The starting design is an 89-residue helical minibinder, modelled with its second, third and fourth helices against a helix of its target, the 50S ribosomal protein L29 from Cyclobacteriaceae.

Target sequence: MSRNKNITLIKGEFETEEAKDILRNLLDFKIRFHQIKSFNSELKYGEKDARSQARILELKESMQKMLEIMEEAEENGHSLNIDAKIEIEFQQEKTNPLEKVVITQ

Starting binder: NHFSDKEQLDALKRHPQQVLQAVLDYTEARLRGDEEAMTNAFMNLSDPMWEMARKLLSQTKAAAKAAGLTGIEDVKRLAAEIVQRALQQ

Binder residues T39, F42, M43 and W50 gather around target I36, while Y26, R54, L57 and K61 cover target F39 and L43. Target R32 forms a salt bridge with binder D47 and hydrogen bonds with the binder backbone at F42 and L45. All structures and binding outcomes here are computed, not measured. Each variant changes the template, meaning the best binder so far.

What happens with E35P and F42W? The pair is predicted to be very harmful, and no reliable bound arrangement emerges. E35 has no steady contact to lose, whereas F42 rests on target I36 and F39. Proline may disturb the helix, or tryptophan may crowd the interface.

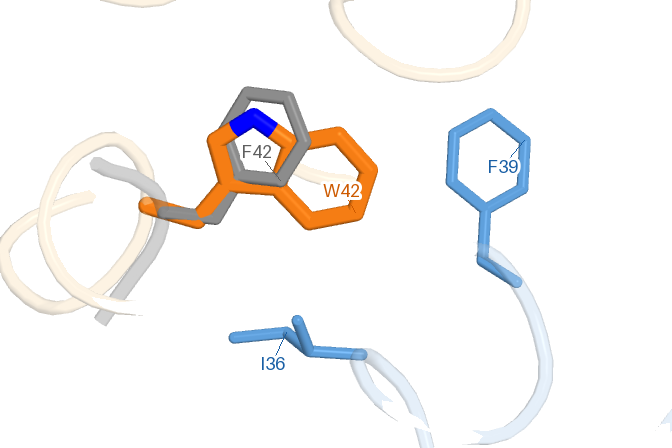
F42W is shown with the old side chain gray, the new one orange, and target I36 and F39 blue. The close-ups each come from a single predicted structure, whose polar contacts are dashed; the description keeps to bonds found in a majority of the models.

How do W50F and R54K fare? They are expected to enhance affinity, and the variant becomes the template. F50 keeps tryptophan's contacts with target R32, Q35 and I36 but gives up F39, which K54 touches as arginine did. The smaller side chains may fit more comfortably, though the contacts do not explain the gain.

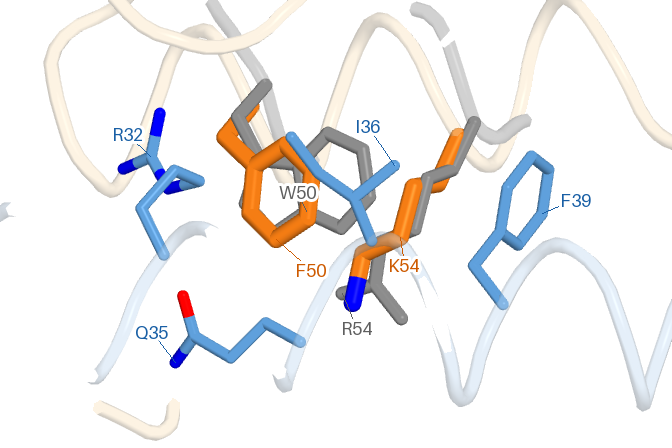
W50F and R54K appear beside target R32, Q35, I36 and F39.

What does R30F do alone? It gives a better predicted binder and is carried forward. Arginine lies against target L43, while phenylalanine reaches both L43 and K44. Target K44 also gains a salt bridge with binder E35 and packing from M38. The ring probably suits the nonpolar surface formed by leucine and the lysine's carbon chain.

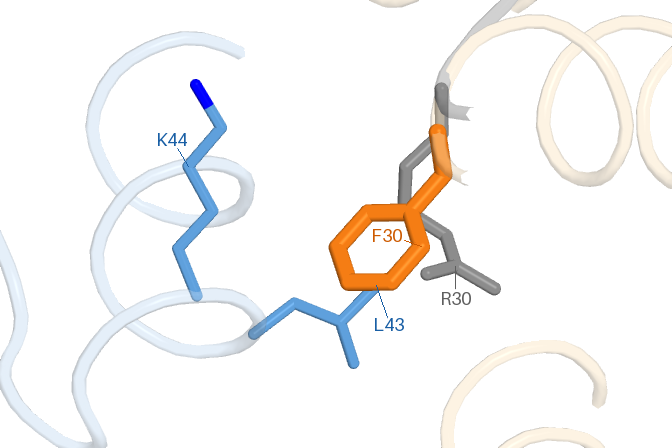
R30F is drawn with target L43 and K44.

What if Y26K accompanies F50D? Affinity is expected to fall sharply, and the binder can no longer be placed with confidence. In the template, Y26 covers target F39 and L43 and hydrogen-bonds to N40, while F50 covers R32, Q35 and I36. Trading both rings for charges probably removes much of that packing.

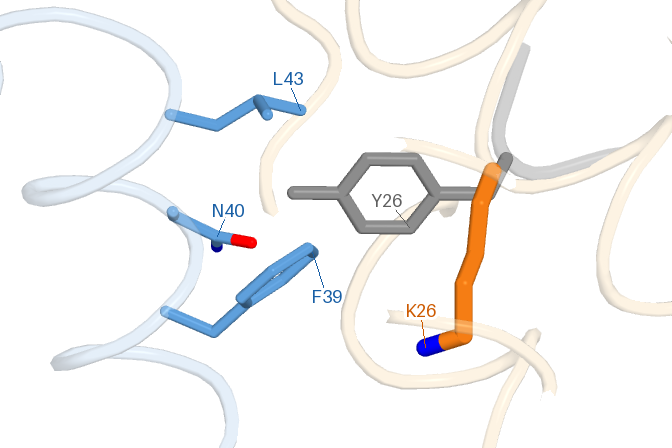
Y26K, overlaid on the template's pose, is shown near target F39, N40 and L43.

What about D34N? This change is predicted to be harmless but no improvement, so the template stays. Neither side chain at this loop position makes steady contact with the target, which may be why removing the charge matters little.

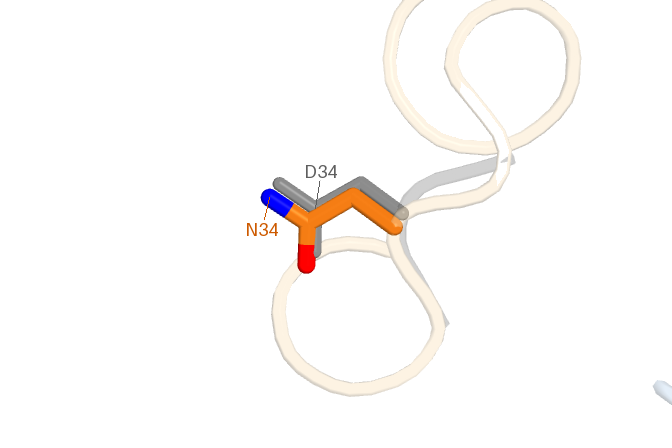
D34N is shown with no target residue near enough to draw.

How does the binder respond to D47E and F50E? It becomes a poorer predicted binder. The salt bridge to target R32 passes from position 47 to 50, leaving E47 without a steady partner. Position 50 loses target Q35, and binder M43 loses target R32, F33 and I36. The relocated bridge apparently cannot repay the lost packing.

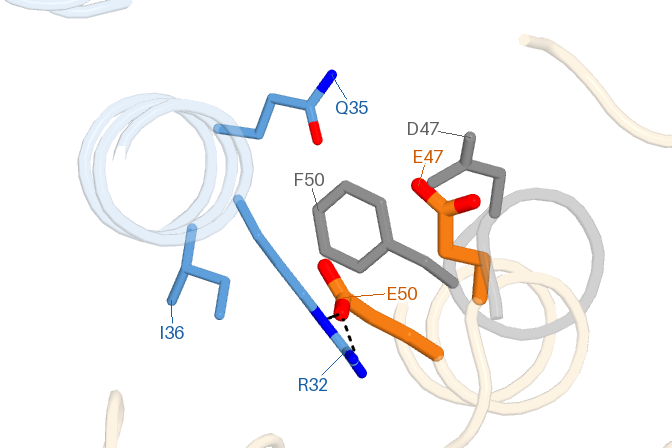
D47E and F50E are shown with target R32, Q35 and I36.

Where do F30D and D47S lead? Together they are expected to reduce affinity. D30 only grazes target L43, and target K44 loses its contacts with binder positions 30, 35 and 38. S47 hardly reaches target R32 and cannot form a salt bridge. Both ends of the interface lose contacts, so either change could be responsible.

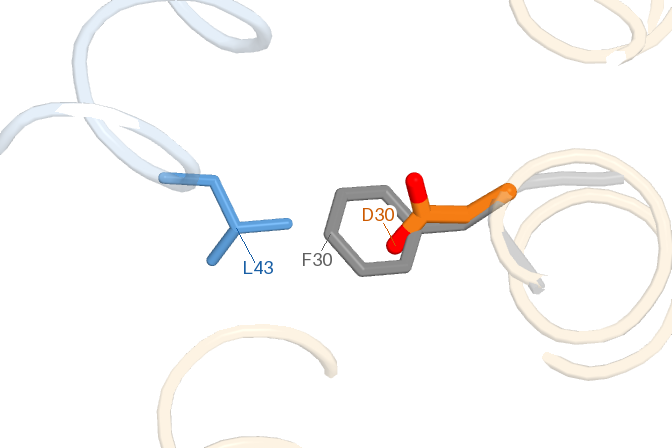
F30D appears beside target L43, with the template overlaid on the variant's pose.

What comes of T39W with K54M? The combination is predicted to be harmful. W39 adds target F29 and R32 to threonine's contacts with F33 and I36, and M54 stays on target F39. However, binder M43 loses target R32 and F33, and M38 loses target K44, suggesting that added bulk may displace neighbours.

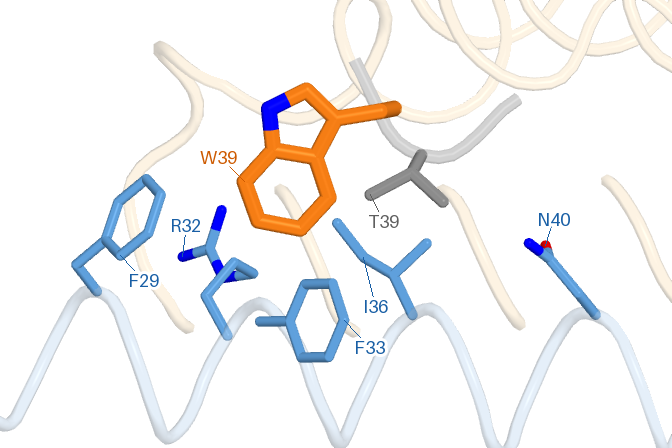
T39W is drawn among target F29, R32, F33, I36 and N40.

How about E35L and L45D? This variant is a far poorer predicted binder, with no dependable placement on the target. Leucine cannot reproduce the hydrogen bond to target N40 or the salt bridge to K44 that E35 now makes. L45 binds target R32 through its backbone, so aspartate might act indirectly by unsettling the loop.

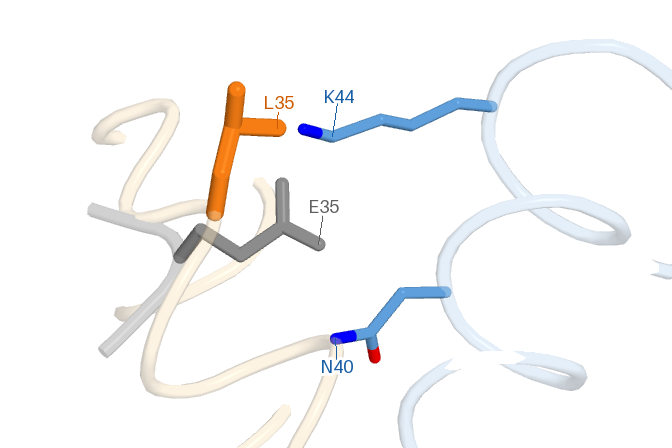
E35L, overlaid on the template's pose, appears with target N40 and K44.

What follows from F42E and K54R? A large reduction in affinity is expected, and the bound arrangement becomes uncertain. K54R restores the starting residue beside target F39, so suspicion falls mainly on F42E, which puts a charge where a ring meets target I36 and F39. Neither is tested alone.

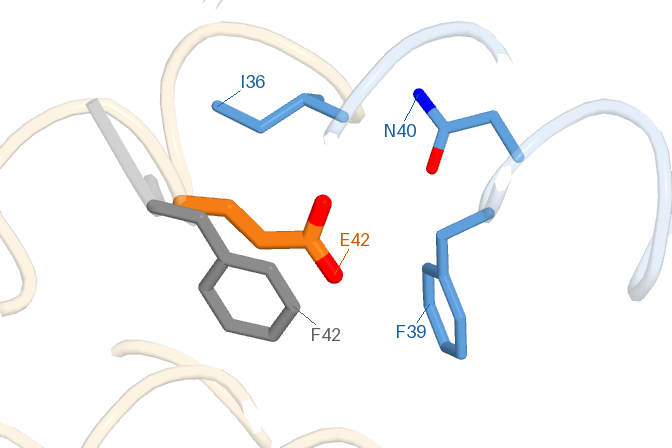
F42E is shown beside target I36, F39 and N40.

And F42L with S58R? These changes are predicted to be helpful, and both enter the template. L42 preserves the packing against target I36 and F39 and the backbone hydrogen bond to R32. Where serine only brushes target F39 and L43, R58 lies against F39 and forms a salt bridge with target E42. That longer reach is a plausible source of the gain, though leucine may contribute.

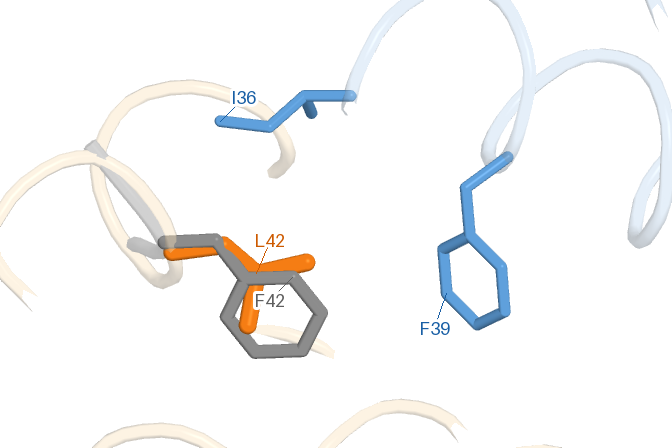
F42L is drawn with target I36 and F39.

What is the effect of M43Q and F50D? They make a poorer predicted binder. Of methionine's contacts with target F29, R32, F33 and I36, glutamine keeps only F29. D50 retains target R32 but loses Q35 and I36. Polar side chains seem ill suited to covering this largely hydrophobic patch.

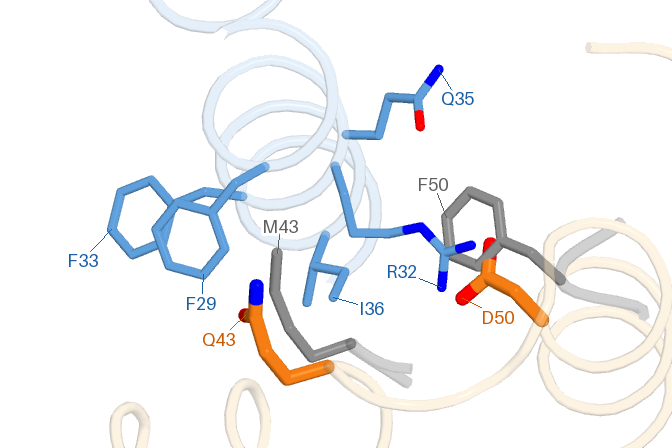
M43Q and F50D appear with target F29, R32, F33, Q35 and I36.

How do F50E and R58L compare with the template? They are expected to reduce affinity. E50 forms a salt bridge with target R32 and keeps I36 but loses Q35, while binder M43 gains a backbone hydrogen bond to R32. L58 touches target F39 and L43 but forfeits the bridge to E42. The new contacts appear to be worth less than the old.

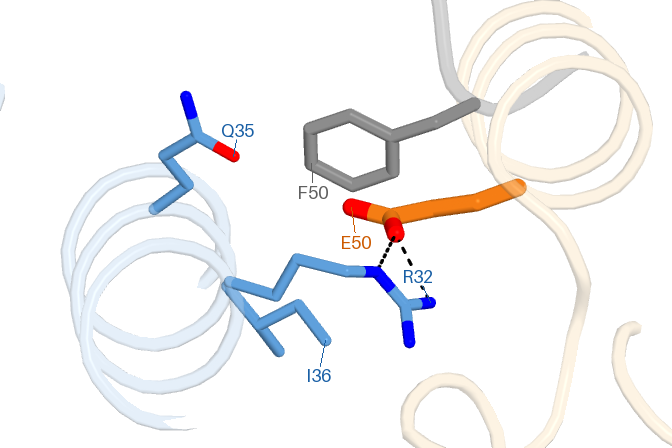
F50E is shown near target R32, Q35 and I36.

What does L42T do by itself? It is predicted to be harmful. The backbone hydrogen bond to target R32 survives, and binder M43 adds another, but threonine loses the packing against target I36 and F39. Binder T39 also loses target F33. This isolated change suggests that position 42 needs a sizeable nonpolar side chain.

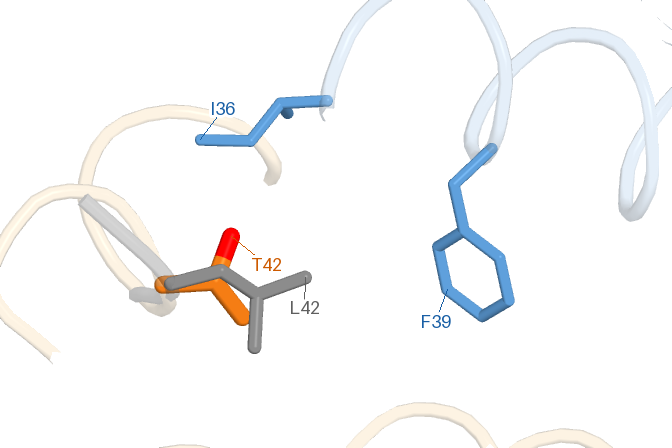
L42T appears beside target I36 and F39.

What happens when F50Q joins K54L? The result is a poorer predicted binder. Q50 still touches target R32 and I36 and now hydrogen-bonds to Q35, and L54 stays on target F39, but binder L42 loses its backbone bond to R32. A flexible amide may cover this surface less well than a ring.

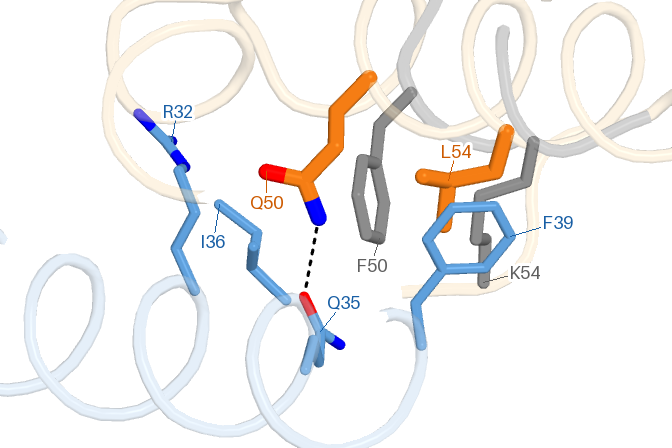
F50Q and K54L are drawn with target R32, Q35, I36 and F39.

How does F50E fare alongside K54V? This pairing is expected to reduce affinity. V54 maintains contact with target F39. E50 again bridges to target R32, keeps I36 and loses Q35, while binder M43 gains a backbone bond to R32. Loss of the ring is a recurring suspect, although it always comes with a second change.

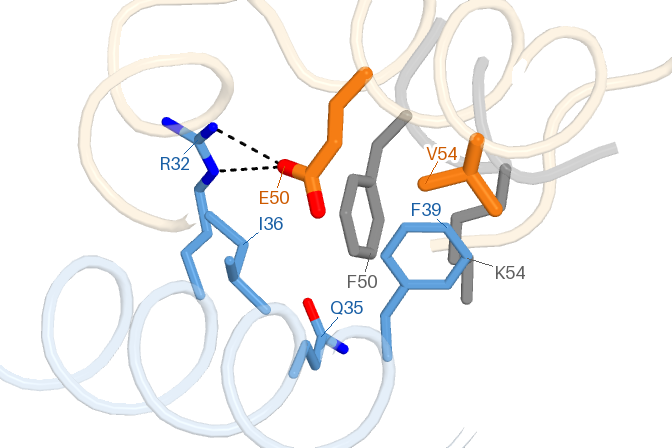
F50E and K54V are shown with target R32, Q35, I36 and F39.

The best design overall carries R30F, F42L, W50F, R54K and S58R. It is a far better predicted binder than the start, with a confidently modelled interface.

Final binder: NHFSDKEQLDALKRHPQQVLQAVLDYTEAFLRGDEEAMTNALMNLSDPMFEMAKKLLRQTKAAAKAAGLTGIEDVKRLAAEIVQRALQQ

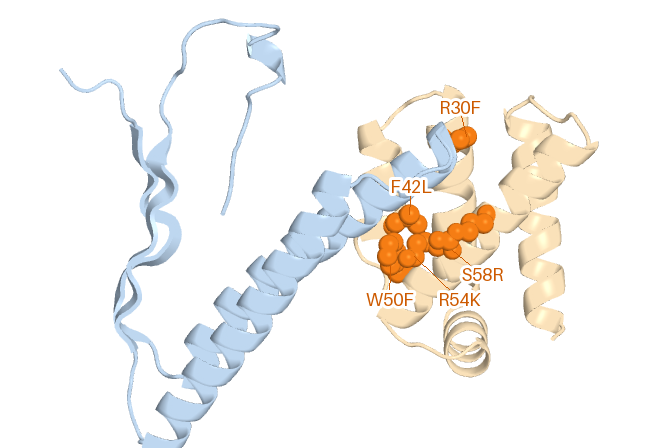
The final complex has the target in pale blue and the binder in pale orange, with side chains that differ from the start as orange spheres.

Against this target, the predictions favor nonpolar coverage of the helix face running through F33, I36, F39 and L43. On the binder, that means aromatic rings at 26, 30 and 50, leucine or phenylalanine at 42, methionine at 43 and a compact residue at 39, supported by M38, K54, L57 and K61. Around this core they favor complementary charges, with binder D47 facing target R32, binder E35 facing target K44, and binder R58 facing target E42.

The predictions disfavor threonine at binder position 42 and, judging from paired changes, charges in place of the rings, glutamine at 43 or 50, tryptophan at 39 or 42, proline at 35 and aspartate at 45. A new salt bridge looks most useful when the hydrophobic packing beside it stays intact.